Researcher: The target is a dihydrofolate reductase family protein. Its site is a cleft lined by helices, strands and loops, and the binder is a 68-residue minibinder with two helices.

Target sequence: MGRLIVSTTVSLDGYVNDAGGSLDWAAPDEQMHAFINARLSGIGTFLFGRRLYETMRVWDEVDVSDSPAMAEFAELWAAADKIVYSSSLDSVDTARTTLERTFDADAVRAFVEASDRDVEVGGPTLAATAFGAGIVDELSVYVAPVVLGGGTRLLPDGVRFDLELVDEHRFADGTVYLSYRVR

Starting binder: GKLDHDNGPMAGLLVAWIYQLRDFVKRQIKKNPKGSKKWKHNKRVLKIIKKHIAEDERLAREEPARQQ

Predicted structure:
């Protein structure tokens, strides 16, 4: 039985991007990339919105063999199934990809429970829906050493749940990885 | 409230890698002869990456206003 995982970089004050539009504060170094790849290796399926899907498919277009961390991720990416949730795309034409029109929480929960491997939610809007529906099994955050003071929140207002810490790691740049089981 | 994964800003773990991929592709362009197949391919890919980054940055600037 698989688990539904949300993992993301986040500011200390809970934002996944800033109001100025930059994500440079969230960029991992090489050691952090390798750490992230190790955590993603168990993911059999990624759940995406349209924009993240269209951005991430460029990984199919680039020869990254000169970079060990990028090559490792490209292999994980190519091997994984993808489900794209979009009302505006006509079709998807990449390998292992399925298009769904609606994010139905009960259907997603059932899919996750039937899966042999874990399922990753790949974006804040989709993650907010999953949290609001109470279907998230694991929350993993890479807390960057920055206070942004605004932007897009990781967690929606009005949702409360308890967490059990199951792993942690400190990076040299001051980023702290925290992994929680959602109760 | 409609769930609008098509128009919201990207964010999260996977998006941070697109900035590194952009810089990697820039280096690959420099490593290949101008006008070669690999050079032309990497130029096209870089254009796509830059388009996605620019759109994401625009949407992120707009997100606080949408929530007020």
């Amino acid at each position: 039985m698989g688990r539904l995982i949300v993992s993301t970089t986040v500011s200390l004050d809970g934002y996944v991007n800033d109001a100025g539009g930059s994500l440079d504060w969230a960029a991992p170094d090489e050691q952090m990339h390798a750490f992230i790849n190790a955590r993603l290796s168990g993911i059999g399926t990624f759940l995406f919105g349209r924009r993240l899907y269209e951005t991430m498919r460029v990984w199919d277009e680039v020869d990254v063999s000169d970079s060990p961390a990028m090559a490792e991720f490209a292999e994980l990416w190519a091997a994984a199934d993808k489900i794209v949730y979009s009302s505006s795309l006509d079709s998807v034409d990449t390998a292992r990809t399925t298009l769904e029109r609606t994010f139905d929480a009960d259907a997603v929960r059932a899919f996750v429970e039937a899966s042999d491997r874990d399922v990753e939610v790949g974006g804040p809007t989709l993650a907010a829906t999953a949290f609001g529906a109470g279907i998230v099994d694991e929350l993993s955050v890479y807390v960057a050493p920055v206070v942004l003071g605004g932007g897009t929140r990781l967690l929606p207002d009005g949702v409360r749940f308890d967490l059990e810490l199951v792993d942690e790691h400190r990076f040299a740049d001051g980023t702290v990885y925290l992994s929680y089981r959602v109760r | 409230g409609k769930l609008d994964h098509d128009n919201g800003p990207m964010a999260g773990l996977l998006v941070a890698w697109i900035y590194q991929l952009r810089d990697f592709v820039k280096r690959q362009i420099k490593k290949n002869p101008k006008g070669s197949k690999k050079w032309k391919h990497n130029k096209r890919v870089l254009k796509i990456i830059k388009k996605h980054i620019a759109e994401d940055e625009r949407l992120a600037r707009e997100e606080p206003a949408r929530q007020q």

Modeller: The structures and every effect on binding are computational judgements from a predicted interface, not measurements. Mutations are always in the binder, and the residues it touches are the target's.

Researcher: The first candidate is N7T. Binder loop residue Asn7 only grazes target Arg51. What happens?

Modeller: It ranks about the same, so the starting design stays. Thr7 rests against target Thr125, while binder His5 loses its contact there, which may amount to an even trade.

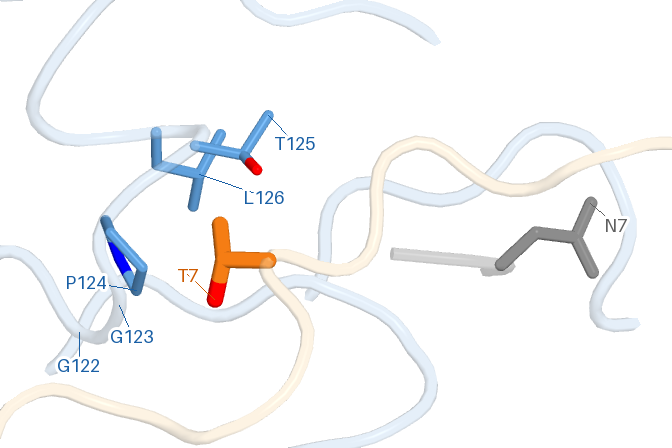
N7T with the old binder laid onto the new pose, showing the old side chain in gray, the new in orange and target Gly122 through Leu126 in blue. Each close-up shows one of several predicted models, with close polar atoms joined by dashes; the text follows the consensus of the predictions, so the two can differ.

Researcher: What about L3H, in the same loop? Leu3 lies against target Phe103.

Modeller: Predicted affinity hardly moves, and Leu3 stays. His3 only brushes target Thr129, so the leucine's hydrophobic contact seems to contribute little.

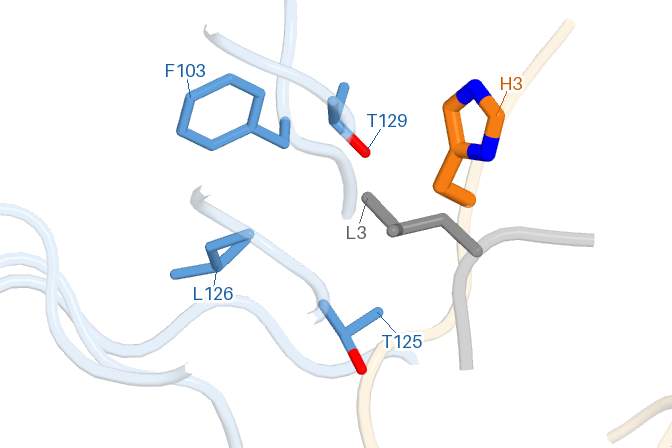
L3H beside target Phe103, Thr125, Leu126 and Thr129.

Researcher: Next come V45M and P64I together, in helix 2. Val45 scarcely reaches target Glu61 and Val62, and Pro64 touches Ala19.

Modeller: This ranks higher and becomes the best design so far. Met45 packs against target Val58, Glu61 and Val62, and Ile64 touches Gly151 as well as Ala19. Elsewhere, binder Tyr19 gains a hydrogen bond to the backbone of target Leu23. Larger nonpolar side chains probably cover more surface, though neither mutation can be credited alone.

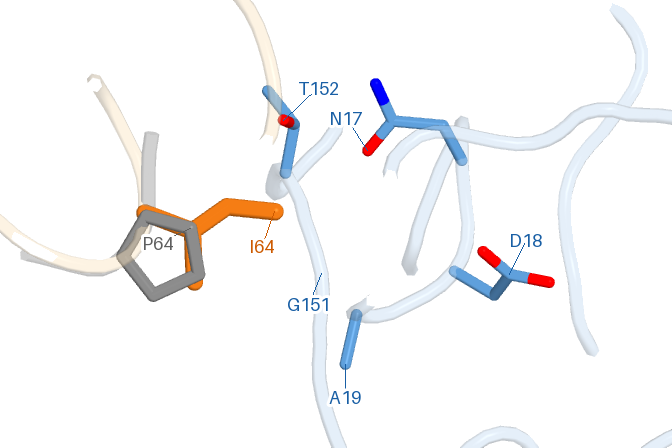
P64I near target Asn17, Asp18, Ala19, Gly151 and Thr152.

Researcher: With both carried forward, what does L21R do? Leu21, in helix 1, sits against target Trp59 and Val62.

Modeller: Predicted affinity decreases, so Leu21 stays. Arg21 touches target Val62 and Val64 and forms a salt bridge with Asp66, but leaves Trp59. The charge pair apparently cannot repay the lost hydrophobic fit.

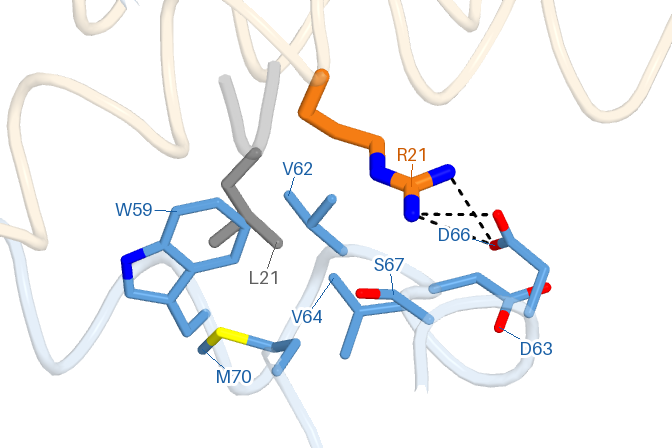
L21R among target Trp59, Val62, Val64 and Asp66.

Researcher: And M45H? Met45 spans target Val58, Glu61 and Val62.

Modeller: The ranking is essentially unchanged, and Met45 is retained. His45 keeps Glu61 and Val62, while binder Leu21 picks up Val58, perhaps compensating.

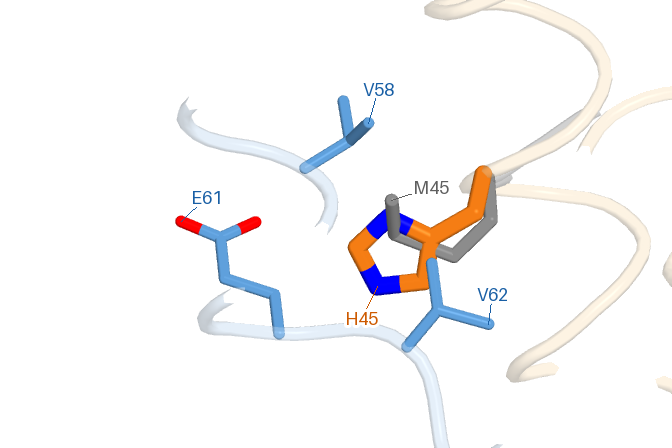
M45H with target Val58, Glu61 and Val62.

Researcher: How about E55W with A60S, in helix 2? Glu55 makes only glancing contact with target Arg51, and Ala60 rests on Gly21.

Modeller: The pair ranks level with the best design so far and is not kept. Trp55 lies against Arg51, and Ser60 hydrogen bonds to it. Losses elsewhere, including the hydrogen bond from binder His52 to target Thr55, may offset those gains.

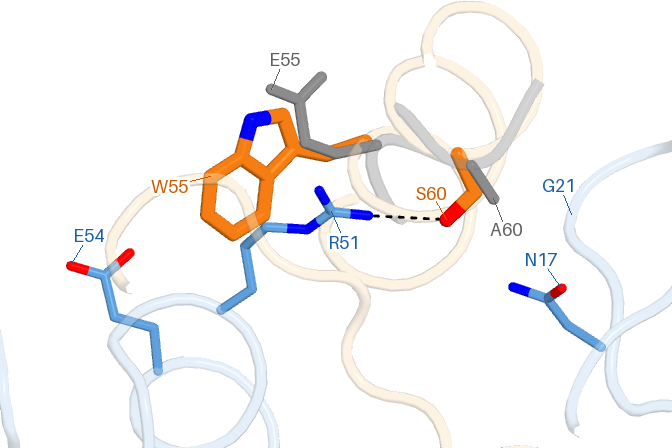
A60S and E55W near target Asn17, Gly21, Arg51 and Glu54.

Researcher: V25F replaces a helix 1 valine that touches target Val62. What is predicted?

Modeller: About the same affinity is expected, so Val25 remains. Phe25 also touches just Val62, and binder Leu21 loses that contact. The ring seems to redistribute packing without improving it.

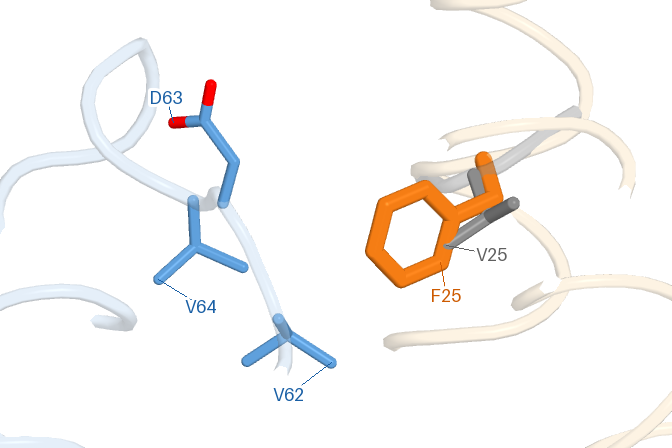
V25F beside target Val62, Asp63 and Val64.

Researcher: What of H5N? Loop residue His5 leans on target Thr125 and Leu126.

Modeller: It ranks much the same and is set aside. Asn5 touches target Tyr85, and its backbone hydrogen bonds to that of Arg50. The loop may have several comparable ways to settle.

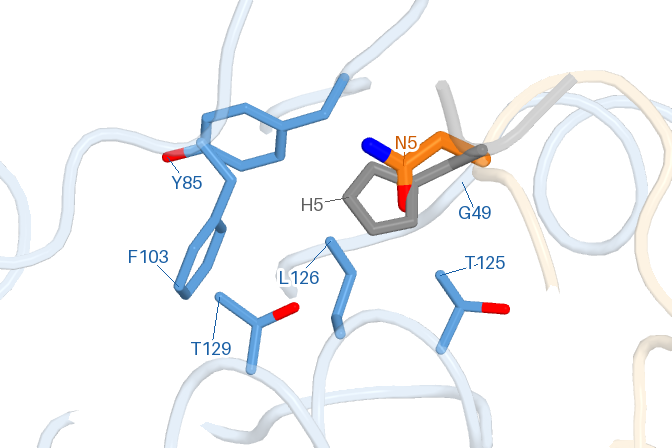
H5N among target Tyr85, Phe103, Thr125 and Leu126.

Researcher: Then R61T, in helix 2. Arg61 touches target Gly20 and hydrogen bonds to its backbone.

Modeller: Predicted affinity holds steady, and Arg61 stays. Thr61 preserves the hydrogen bond, suggesting that arginine's length and charge are dispensable here.

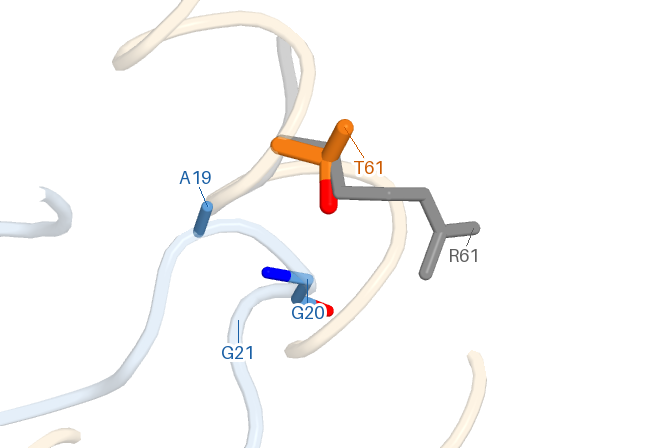
R61T next to target Ala19, Gly20 and Gly21.

Researcher: L21I comes with I48D. Leu21 contacts target Trp59 and Val62, while Ile48, in helix 2, just skims Val58.

Modeller: That candidate ranks lower and is dropped. Ile21 keeps Trp59 but exchanges Val62 for Val58 and Met70, and Asp48 finds no lasting target partner. Isoleucine's branching may fit poorly, or aspartate may unsettle its helix, but the two effects cannot be separated.

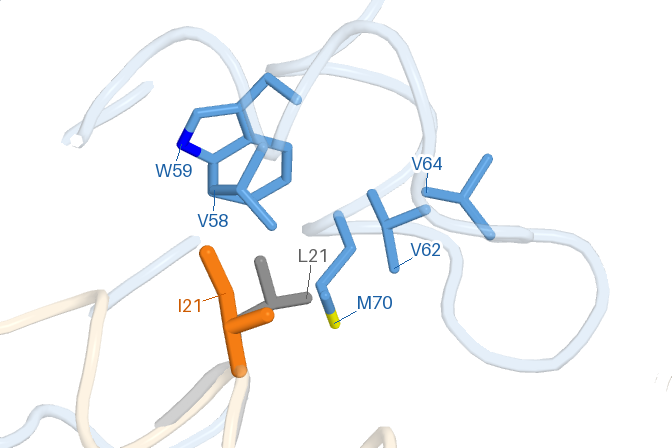
L21I among target Val58, Trp59, Val62 and Met70.

Researcher: What about Y19L? Tyr19, in helix 1, lies along target Ser22, Leu23 and Asp24 and hydrogen bonds to the Leu23 backbone.

Modeller: Predicted affinity decreases, and Tyr19 is kept. Leu19 touches only Leu23. This stretch of target probably favors tyrosine for pairing a broad ring with a hydroxyl group, both of which leucine lacks.

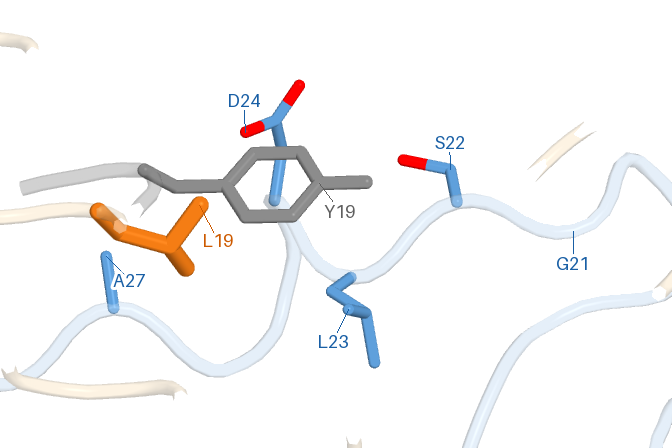
Y19L beside target Ser22, Leu23 and Asp24.

Researcher: And V15M, also in helix 1? Val15 touches target Leu23.

Modeller: Predicted affinity increases, making this the best design so far. Met15 keeps Leu23 and reaches target Thr55, while binder Leu14 gains contact with Leu52. A longer side chain may fill the space better, and methionine generally suits a helix better than valine does.

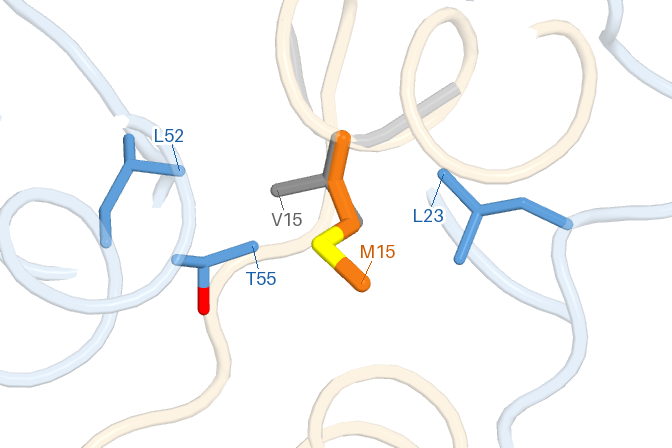
V15M with target Leu23, Leu52 and Thr55.

Researcher: On that design, what does N7E do? Asn7 now hydrogen bonds to target Arg51.

Modeller: There is no appreciable change in rank, so Asn7 stays. Glu7 forms a salt bridge with target Arg50 instead, plausibly swapping one polar interaction for another of similar worth.

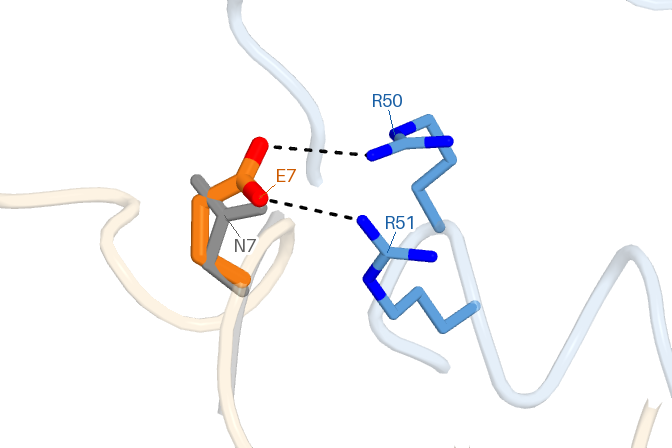
N7E near target Arg50 and Arg51.

Researcher: Next is M10A with M15L. Loop residue Met10 touches target Arg51 and Leu52, and Met15 touches Leu23 and Thr55.

Modeller: They rank about even with the best design so far, and neither is adopted. Ala10 keeps both partners, while Leu15 keeps only Leu23. Reaching Thr55 may therefore matter less than having a helix-friendly side chain larger than valine, although the paired mutation blurs that reading.

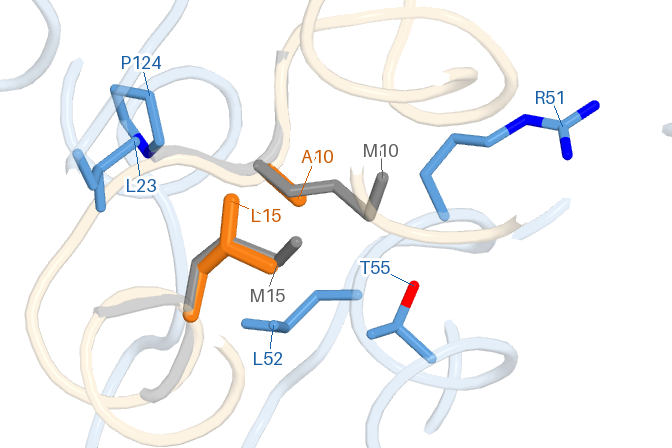
M10A and M15L among target Leu23, Arg51, Leu52 and Thr55.

Researcher: How does W17M fare? Trp17, in helix 1, contacts target Pro28, His33, Ile36, Leu40 and Phe73.

Modeller: It ranks higher and is carried forward. Met17 touches only His33 and Phe73, so its own contacts do not explain the gain. Binder Leu14 gains target Trp77 and Gly122 while losing Phe48, and binder Leu13 regains Tyr142. Perhaps a slimmer, flexible side chain lets the helix seat better.

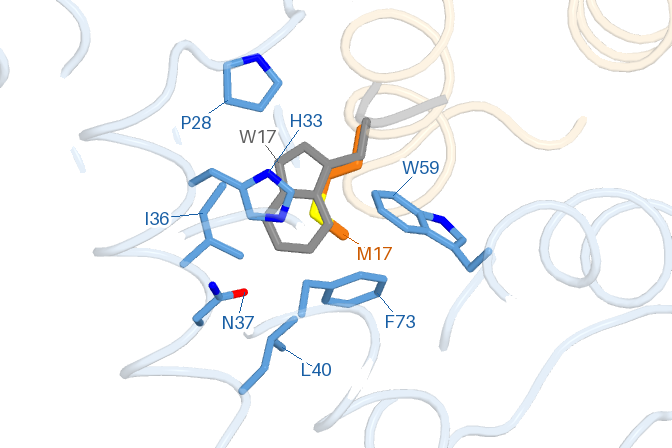
W17M among target Pro28, His33, Ile36, Leu40 and Phe73.

Researcher: What about L13S, a helical turn away? Leu13 packs against target Ser7, Ile36 and Tyr142.

Modeller: Predicted affinity is about unchanged, and Leu13 remains. Ser13 touches target Thr8 and hydrogen bonds to the side chain and backbone of Thr9. These polar contacts seem to make up for the lost packing.

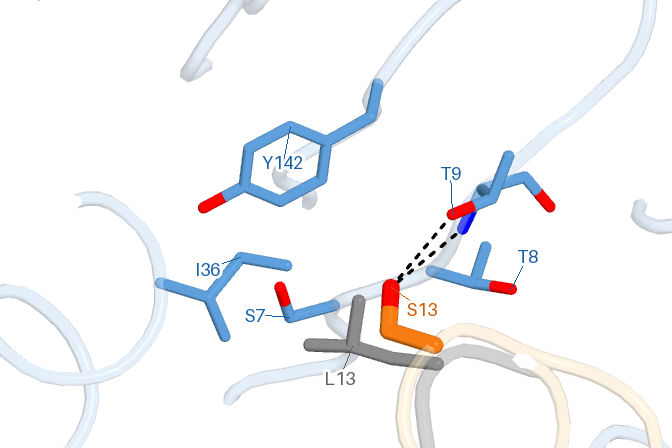
L13S with target Ser7, Thr8, Thr9, Ile36 and Tyr142.

Researcher: And D4G? Loop residue Asp4 makes faint contact with target Thr125.

Modeller: The two rank alike, so Asp4 stays. Gly4 has no consistent target contact, which suggests that this side chain adds little to the interface.

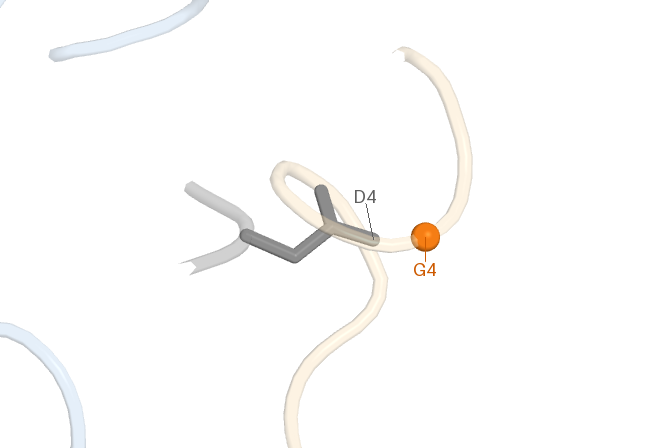
D4G with the old binder laid onto the new pose and no target residue close enough to be drawn.

Researcher: What happens when M10A is paired with Q20E? Met10 touches target Arg51 and Leu52. Gln20, in helix 1, touches Pro28, His33 and Met70, hydrogen bonding to His33 and the Pro28 backbone.

Modeller: Predicted affinity stays roughly where it is, and neither mutation is kept. Ala10 again holds both contacts. Glu20 retains the packing and the His33 bond, but loses the backbone bond and sits near the like charge of target Glu30. The contacts do not make clear why that is tolerated.

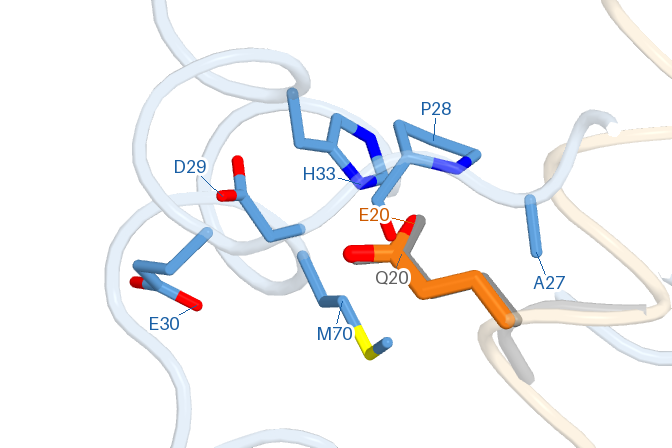
Q20E near target Pro28, Glu30, His33 and Met70.

Researcher: Which design is best overall?

Modeller: The one carrying V15M, W17M, V45M and P64I. It ranks far higher than the start, and its interface is predicted with confidence.

Final binder: GKLDHDNGPMAGLLMAMIYQLRDFVKRQIKKNPKGSKKWKHNKRMLKIIKKHIAEDERLAREEIARQQ

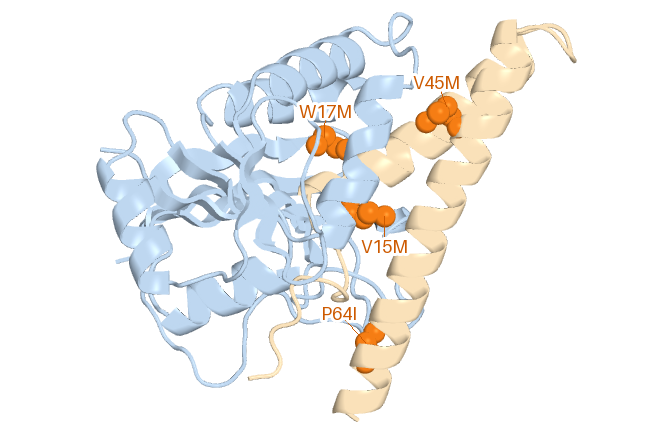
The final complex, with the target in pale blue, the binder in pale orange and the side chains that differ from the start as orange spheres.

Researcher: So what does this target want from a binder?

Modeller: The predictions favor a well-fitted nonpolar face on helix 1. That means methionine, or possibly leucine, at binder position 15 against target Leu23, and methionine over tryptophan at 17 against His33 and Phe73. They also favor tyrosine at 19, bonding to the target's Leu23 backbone, and leucine at 21 against Trp59 and Val62. Binder Leu14, Ile18 and Phe24 pack extensively too, and loop residue Asp6 hydrogen bonds to target Ser86 through Ser88, though no candidate varies these positions.

On helix 2, the predictions favor Met45 and Ile64 taken together, the first lying on target Val58, Glu61 and Val62 and the second on Ala19 and Gly151. Histidine does about as well at 45, as does a hydrogen-bonding serine at 13 in helix 1.

They disfavor arginine at binder position 21, leucine at 19, and the combination of L21I and I48D. The mutations in the binder's opening loop, and those adding aromatic bulk at 25 or 55, leave predicted affinity about level. As position 17 suggests, how a side chain fits with its neighbors can matter more than how many target residues it touches.